# Fitting a minibinder to a RimI-like acetylase

The binder covered a surface made of the target's N-terminal strand, a neighbouring helix with the loop leading into it, and a stretch of the C-terminal tail. The target was a ribosomal protein S18 acetylase RimI-like enzyme from Actinomycetes, and the binder was a 71-residue miniprotein.

Target sequence: MIIRRRREADLAGCVEALRAVHEADGYPTWWPQDPAVWLSPPGCAAAWVAQDPTGAVLGHVSVVRGVDDPVVAALCGVSTGDLAAVSRLFVAPAARGRGLRLGSALLHAVQQWTSAQGLQLMLDVVDDGAPAVQLYERLGWKLVDLRPADWLTPTGHRHQVRIYLAPDELPQADAIGPH

Starting binder: SRNKDELEIIVIIPNQGRVVDIFVPPEILILPEEEMEKQLLKFFKEVAKKYGLTELNPEKAAEEVMKVARQ

The predicted pose of the binder on its target:
Amino acid sequence: MIIRRRREADLAGCVEALRAVHEADGYPTWWPQDPAVWLSPPGCAAAWVAQDPTGAVLGHVSVVRGVDDPVVAALCGVSTGDLAAVSRLFVAPAARGRGLRLGSALLHAVQQWTSAQGLQLMLDVVDDGAPAVQLYERLGWKLVDLRPADWLTPTGHRHQVRIYLAPDELPQADAIGPH
Amino acid sequence: SRNKDELEIIVIIPNQGRVVDIFVPPEILILPEEEMEKQLLKFFKEVAKKYGLTELNPEKAAEEVMKVARQ
């Protein structure tokens, strides 16, 4: 299993992985009209794939740069141009429960990249009891804000959204490398 | 010039009930193909020995990286 930078040729495989995630989890809630375009959201600066030995895409993450979040920018003492956010993070159902922890490995790739760029890395997640919250906290991400979502649920309520900042260092016990 | 960030390759292996992320040195990935394959094999053999990674196959890992690097 390899994590590497996403290439244009990977987009079809990424869409197939996203389709499997959508069928299993309902993510994204609505299937995008152009899923290959959706995988590169506005401000996308880089993306990664997790690829098995057969060449199948089993995981994906993008990073967005220039996040317009003045609250988080002020907390970090930076301009919004120096904020980055995790986006389009998913792991195909076929890759889950195999002891590979692809979600954490994809996050580690983004953290290494943003650190090398001198950027502050954040993410947001709906506070709905999703397993992702437990993952981020286990990986040492720090809760820095809790705010109502900008959108309403079908029942007219607002979800709470948790805002996390990446830890300053990658977990040492699970990473081997020159840097 | 080639951006080192674009040469980022991470090999993920299960080992002894844990998952280990192995960051491939970018300076290996800019070598000519024959020398790259040789240095990858050397790197994975050294990593396997140094960290006791009994479930790492250096030959298969080098082959996987070579497949990606040729793209």
């Amino acid at each position: 299993m390899i994590i590497r930078r996403r290439r244009e040729a990977d987009l079809a495989g990424c869409v197939e992985a996203l389709r499997a995630v959508h069928e299993a989890d309902g993510y994204p809630t609505w299937w995008p009209q152009d899923p290959a375009v959706w995988l590169s959201p506005p401000g996308c600066a880089a993306a990664w794939v997790a690829q098995d030995p057969t060449g199948a895409v089993l995981g994906h993450v993008s990073v967005v740069r220039g996040v317009d979040d003045p609250v988080v920018a002020a907390l970090c003492g930076v301009s919004t141009g120096d904020l980055a956010a995790v986006s389009r993070l998913f792991v195909a159902p076929a890759a889950r429960g195999r002891g590979l922890r692809l979600g954490s490995a994809l996050l580690h790739a983004v953290q290494q990249w943003t650190s090398a760029q001198g950027l502050q890395l954040m993410l947001d997640v709906v506070d709905d009891g999703a397993p992702a919250v437990q993952l981020y906290e286990r990986l040492g991400w720090k809760l820095v804000d809790l705010r109502p979502a900008d959108w309403l649920t079908p029942t007219g309520h607002r979800h709470q959204v948790r805002i996390y900042l990446a830890p300053d260092e990658l977990p040492q016990a699970d990473a081997i490398g020159p840097h | 010039s080639r951006n080192k960030d674009e040469l980022e390759i991470i090999v993920i292996i299960p080992n002894q009930g844990r998952v280990v992320d192995i960051f491939v040195p970018p300076e290996i990935l800019i070598l000519p193909e024959e020398e790259m394959e040789k240095q990858l094999l050397k790197f994975f053999k050294e990593v396997a020995k140094k960290y006791g990674l009994t479930e790492l196959n250096p030959e298969k890992a080098a082959e996987e990286v070579m497949k990606v690097a040729r793209q």

All structures were predicted, and every change in binding came from a computer model's assessment of them, not from measurement.

At the outset, the binder's first strand paired with the target's N-terminal strand, with backbone hydrogen bonds from Ile10 and Ile12 to target Ile3 and Met1. Its second strand held the tail in the same way, through Asp21 and Phe23. Each mutant was built on the working design, the best one found up to that point, and compared with it.

## Lysine in place of Arg18, isoleucine in place of Val68

Predicted binding was about the same with this pair of replacements, and neither was kept. Binder Arg18 had formed a salt bridge with target Asp174, whereas lysine found no lasting partner. In the binder's third helix, isoleucine lay against target Ile2 and Arg4 as valine had, but lost a backbone hydrogen bond to Arg7. Neither lost interaction appeared essential, although the two replacements could have offset each other.

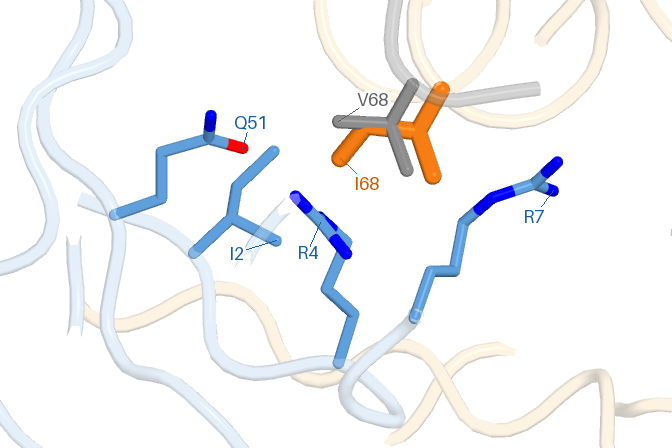
Isoleucine (orange) in place of Val68 (gray), with target Ile2, Arg4, Arg7 and Gln51 in blue. Here and below, any dashes link polar atoms that lie close in one sampled model; the discussion ignores those that don't recur across predictions.

## Glutamate in place of Arg18

Reversing this charge weakened predicted binding, so arginine stayed. The mutant could not be placed reliably on the target, leaving its contacts unknown. Repulsion from target Asp174, arginine's former partner, was a plausible cause, and would fit the earlier tolerance of positively charged lysine.

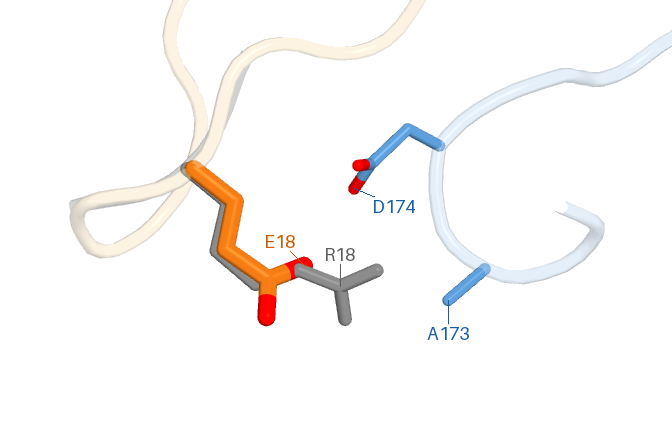
Glutamate in place of Arg18, overlaid on the earlier design's pose beside target Ala173 and Asp174.

## Leucine in place of Ile10, alanine in place of Val11

These first-strand replacements made no appreciable difference to predicted binding and were set aside. Leucine preserved the backbone pairing and side-chain contact with target Ile3, while shifting from Ala109 to Ala105 on the target helix. Binder position 11 only grazed target Met1 and Ile2 with either side chain, so trimming it probably sacrificed little.

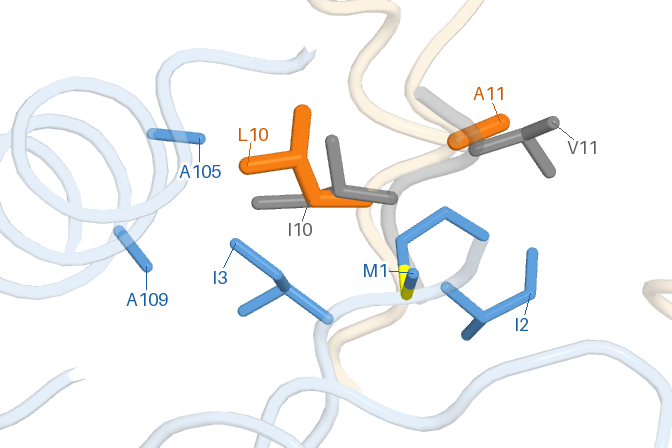
Leucine in place of Ile10 and alanine in place of Val11, with target Met1, Ile2, Ile3, Ala105 and Ala109.

## Tyrosine in place of Glu6

This loop mutant came out roughly level in predicted binding and was not adopted. Binder Glu6 had only brushed target Arg5. The mutant's modelled position was too uncertain to show whether the aromatic ring found a partner.

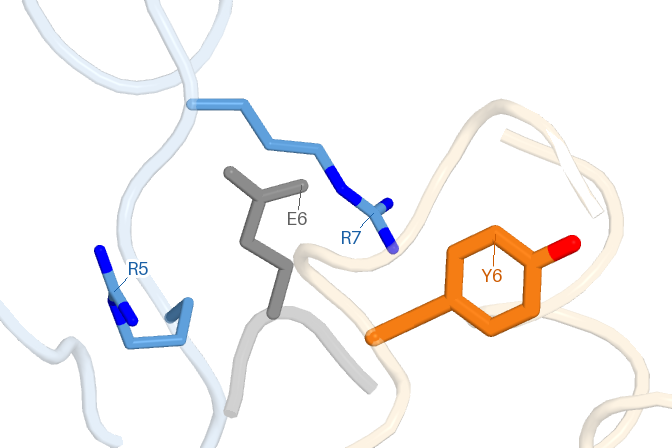
Tyrosine in place of Glu6, superimposed on the earlier design's pose near target Arg5 and Arg7.

## Glutamine in place of Glu8

Predicted binding became much stronger, and this mutant became the working design. Glutamate had rested against target Trp48 and hydrogen-bonded to it. Glutamine did both, and also reached the target helix, touching Ala109 and Gln112 and forming hydrogen bonds to the backbone of the first and to the second. Binder Phe23 gained contacts with the target tail as well.

The two side chains are nearly the same size, but a carboxylate only accepts hydrogen bonds, whereas an amide can also donate them, for instance to a backbone carbonyl. That ability, with the lower cost of burying a neutral group, probably explained the gain.

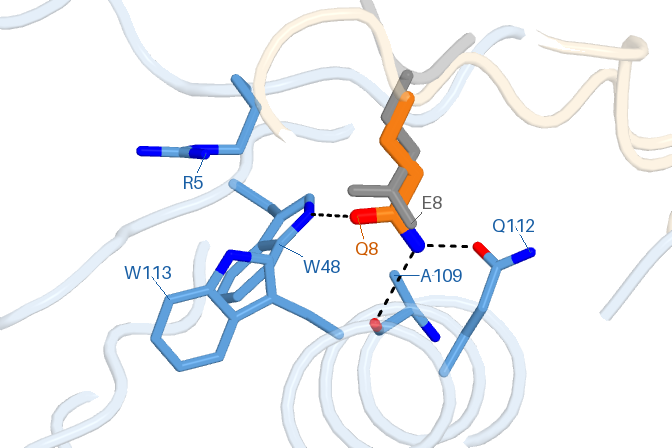
Glutamine in place of Glu8, with target Trp48, Ala109, Gln112 and Trp113.

## Tryptophan in place of Val68

The larger side chain gave weaker predicted binding, and valine was retained. Tryptophan lay against target Arg4 and Arg7 but gave up valine's contact with Ile2. Nearby, binder Glu64 and Lys67 gained hydrogen bonds, while more distant contacts were lost, including the bond from binder Asp5 to target Gln117. Since isoleucine had been tolerated, the much bulkier ring may have shifted how the binder sat.

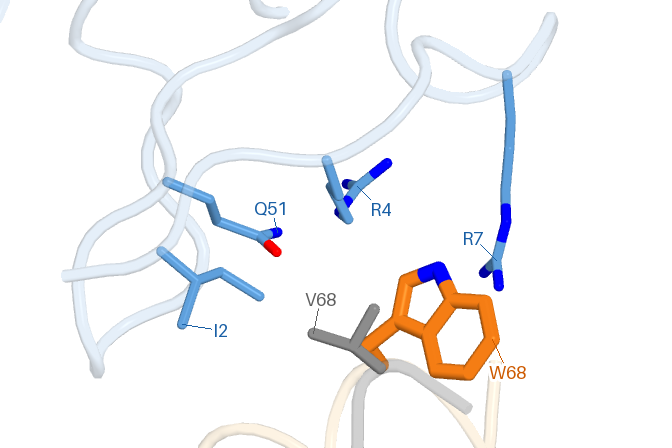
Tryptophan in place of Val68, among target Ile2, Arg4, Arg7 and Gln51.

## Glycine in place of Pro26, leucine in place of Gln71

Together these replacements left predicted binding far weaker, and both were discarded. Binder Pro26 had made only glancing contact with target Pro178, while binder Gln71 had hydrogen-bonded to target Arg7. No dependable arrangement emerged for the mutant complex. Glycine may have loosened the binder's first helix, and a leucine side chain cannot form hydrogen bonds, but the two effects could not be separated.

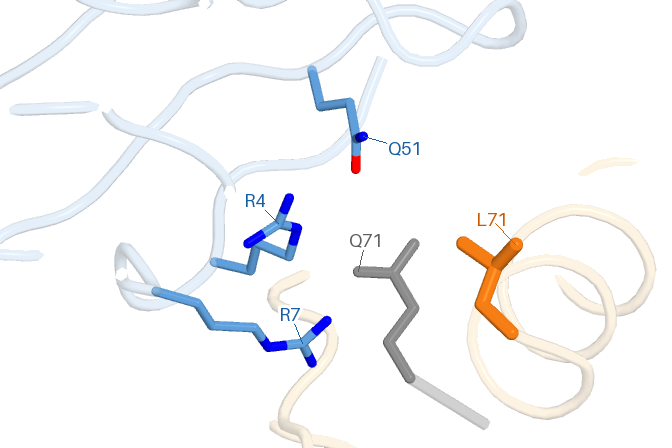
Leucine in place of Gln71, laid onto the earlier design's pose with target Arg4, Arg7 and Gln51.

## Aspartate in place of Glu6, leucine in place of Val19

This mutant was predicted to bind more weakly and was dropped. Aspartate formed a salt bridge with target Arg5, and leucine extended valine's contact with target Leu100 to Gly99 and Arg101. Binder Gln8 fitted less closely against target Gln112, but the contacts did not clearly explain the decline. Added contacts alone were no guarantee of improvement.

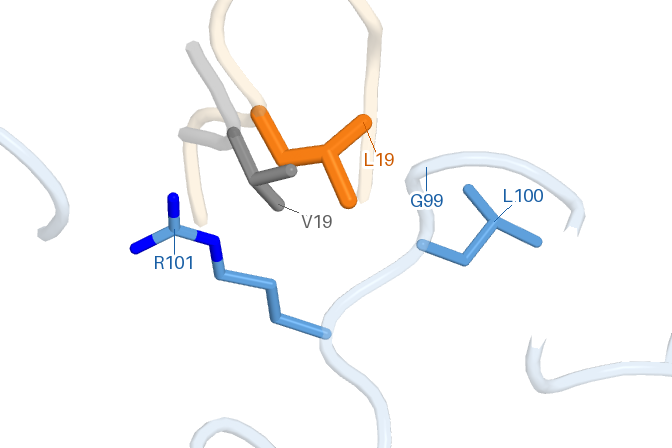
Leucine in place of Val19, beside target Gly99, Leu100 and Arg101.

## Proline in place of Val19, tyrosine in place of Asp21

Stronger predicted binding followed these second-strand replacements, and both entered the working design. Proline lay along target Gly99, Leu100 and Arg101, where valine had met only Leu100. Tyrosine kept the backbone pairing with target Asp174 and Ile176, and exchanged aspartate's hydrogen bond to target His108 for one to the backbone of Arg101. It also spread across target Ser104, Ala105, His108 and Asp174.

The aromatic ring may have filled the space between helix and tail, while proline may have restrained the binder's backbone. Neither was introduced alone, so the credit belonged to the pair.

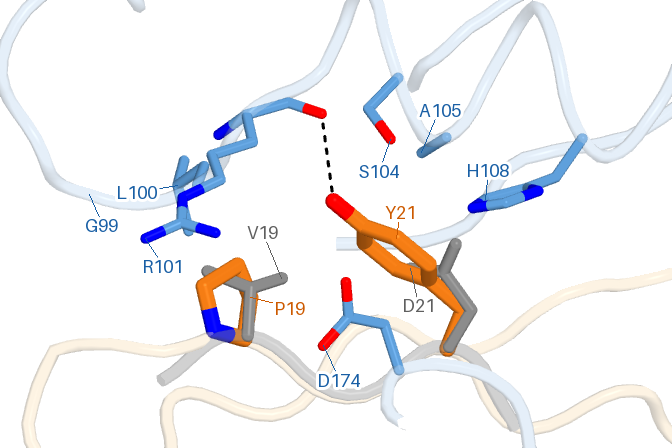
Proline in place of Val19 and tyrosine in place of Asp21, with target Leu100, Arg101, Ser104, Ala105, His108 and Asp174.

## Phenylalanine in place of Val47

Predicted binding hardly moved, so valine remained. From the binder's second helix, either side chain leaned on target Ile176. The ring reached no new partner, suggesting that a small nonpolar group already sufficed.

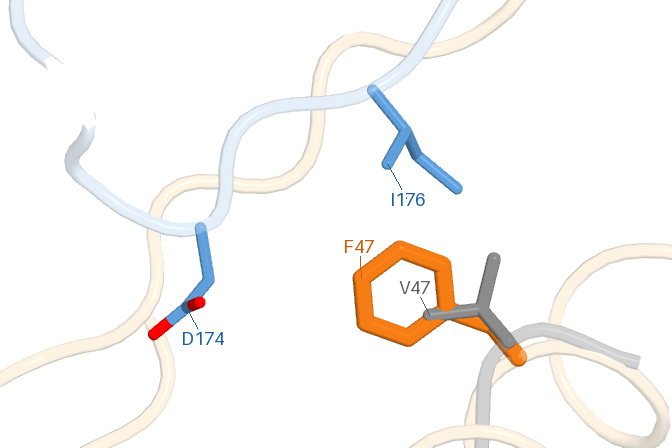
Phenylalanine in place of Val47, near target Asp174 and Ile176.

## Isoleucine in place of Gln8, valine in place of Pro19

This combination sharply weakened predicted binding and was rejected. Isoleucine touched target Trp113 but lost glutamine's hydrogen bonds to Trp48, Gln112 and the Ala109 backbone. Valine still met target Leu100 and Arg101, though no longer Gly99. The missing polar network was the likelier cause, given the earlier effect of glutamine alone, but removing proline may have contributed.

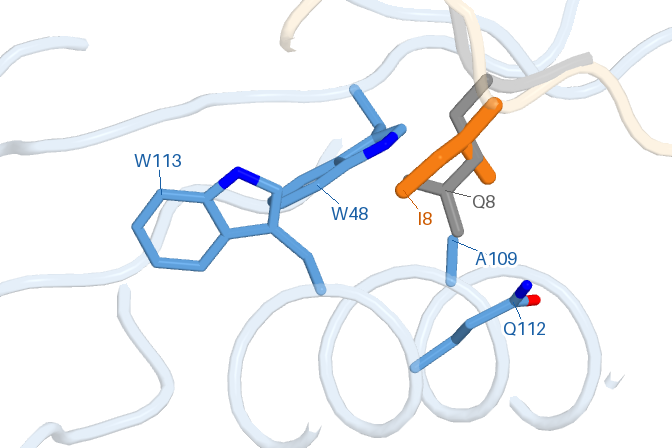
Isoleucine in place of Gln8, with target Trp48, Ala109, Gln112 and Trp113.

## Valine in place of Pro14

With this first-strand replacement, predicted binding grew stronger, and valine was carried forward. Proline had made no consistent target contact in the working design, and valine only skimmed target Arg98, Gly99 and Leu100. Such light contact hardly accounted for the gain. Proline lacks a backbone NH and restricts backbone angles, so strand-favoring valine may have helped the binder's own structure.

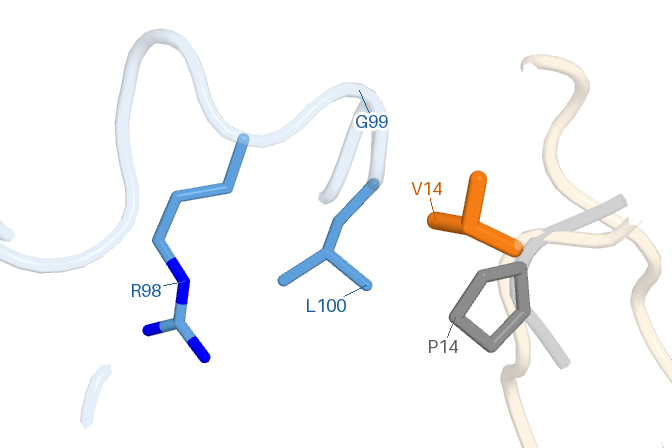
Valine in place of Pro14, beside target Arg98, Gly99 and Leu100.

## Valine in place of Ile12, asparagine in place of Phe23

These two smaller residues strengthened predicted binding, and both joined the working design. Valine retained the backbone pairing with target Met1 and contact with Met1 and Ile3, while trading Ala105 for Leu100. Binder Val14 also settled against target Gly99.

Binder Phe23 had covered target His108, Gln112, Ala175 and Ile176. Asparagine preserved the backbone pairing with Ile176, added hydrogen bonds to Gln112 and the Ile176 backbone, and lay against target Gly177 and Pro178. An amide plausibly suited the polar groups between helix and tail, although its contribution could not be separated from valine's.

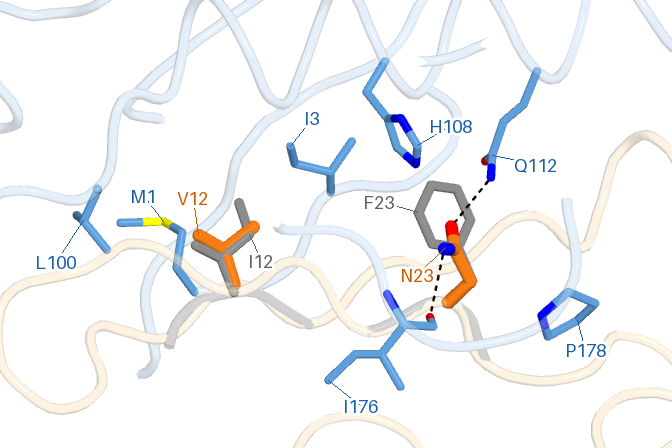
Valine in place of Ile12 and asparagine in place of Phe23, with target Met1, Ile3, Leu100, Gln112, Ile176 and Pro178.

## Asparagine in place of Glu6

Removing this charge left predicted binding essentially unchanged, and the working design stood. Like glutamate, asparagine made only marginal contact with target Arg5, so this amide apparently had little to engage.

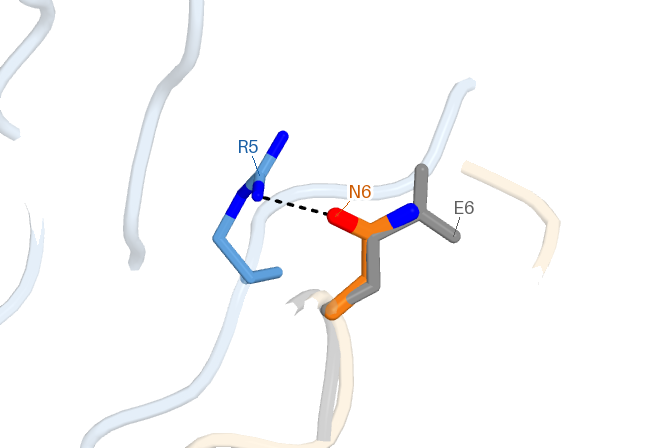
Asparagine in place of Glu6, near target Arg5.

## Phenylalanine in place of Tyr51

The mutant roughly matched the working design in predicted binding and was not kept. Both rings reached target Ile176 from the binder's second helix, which suggested that the tyrosine hydroxyl added little.

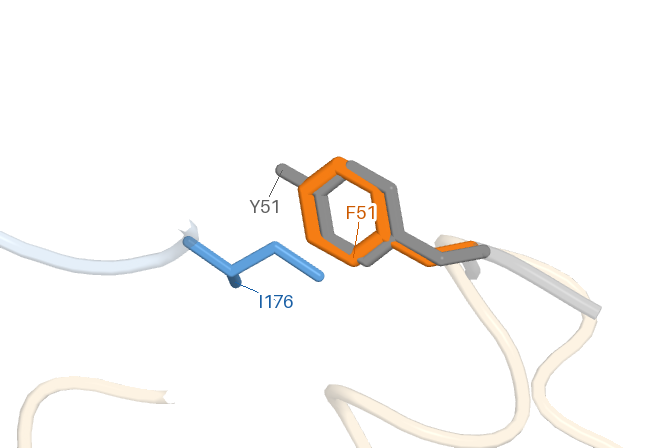
Phenylalanine in place of Tyr51, beside target Ile176.

## Glutamate in place of Arg2

No clear change in predicted binding accompanied this reversal, so arginine stayed. Binder Arg2 had been close to the similarly charged target Arg7. Glutamate removed that pairing but established no stable contact of its own. Any repulsion was probably mild, as it often is in loops exposed to water.

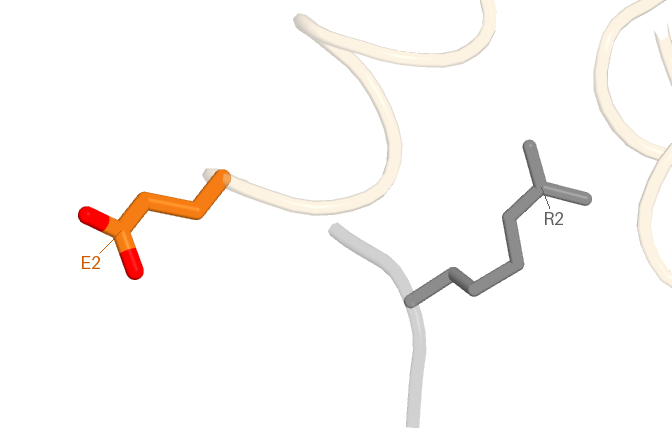
Glutamate in place of Arg2, with the old binder overlaid on the new pose and no target residue near enough to draw.

## Glutamate in place of Pro19

Predicted binding was much weaker with glutamate, and proline was retained. Glutamate still touched target Leu100 and Arg101 and gained a hydrogen bond to the Arg101 backbone. However, binder Tyr21 lost its own bond to that backbone and bonded to target Ala105 instead, while binder Val14 lost contact with target Gly99. Glutamate may have disrupted its neighbours' fit, or paid a penalty for bringing charge against nonpolar Leu100.

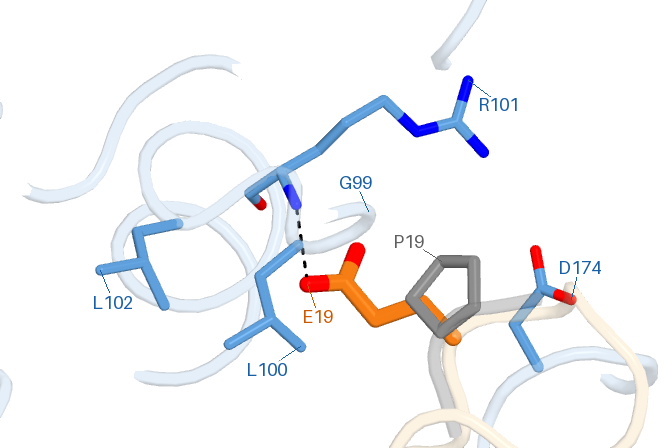
Glutamate in place of Pro19, with target Gly99, Leu100, Arg101, Leu102 and Asp174.

## The resulting design

The best design overall carried glutamine in place of Glu8, valine in place of both Ile12 and Pro14, proline in place of Val19, tyrosine in place of Asp21 and asparagine in place of Phe23. Its predicted binding was far stronger than the starting binder's, and its interface was modelled with confidence.

Final binder: SRNKDELQIIVVIVNQGRPVYINVPPEILILPEEEMEKQLLKFFKEVAKKYGLTELNPEKAAEEVMKVARQ

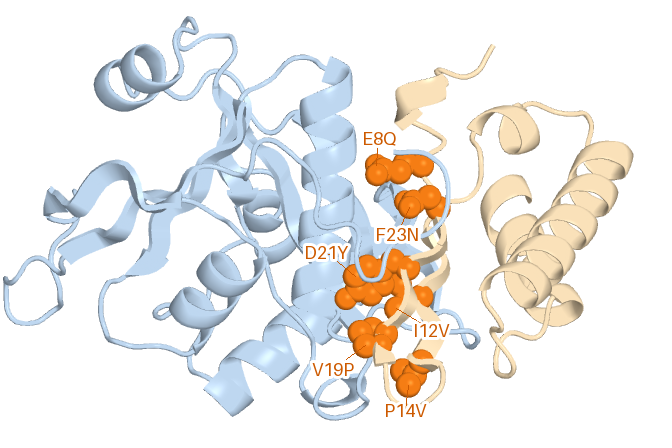
The whole final complex, with the target pale blue, the binder pale orange and side chains that differ from the start as orange spheres.

## What this target wants from a binder

The predictions favored a binder that paired backbones with both ends of the target: binder positions 10 and 12 with target Ile3 and Met1, and positions 21 and 23 with target Asp174 and Ile176. On that framework, the clearest side-chain preference was glutamine at binder position 8, linking target Trp48, Ala109 and Gln112.

Aliphatic residues suited binder positions 10, 12 and 14, with valine at 14 helping on its own. Proline at 19 with tyrosine at 21 was favored as a pair, as was valine at 12 with asparagine at 23. Nonpolar surfaces at binder positions 20, 47 and 51 surrounded target Ile176, with no evident benefit from extra bulk at 47.

The predictions argued against negative charge at binder positions 8, 18 and 19, and against a very bulky residue at 68. Less directly, the paired mutants cautioned against nonpolar residues at 8 and 71 and glycine at 26. The replacements tried at peripheral positions 2 and 6 offered no predicted gain.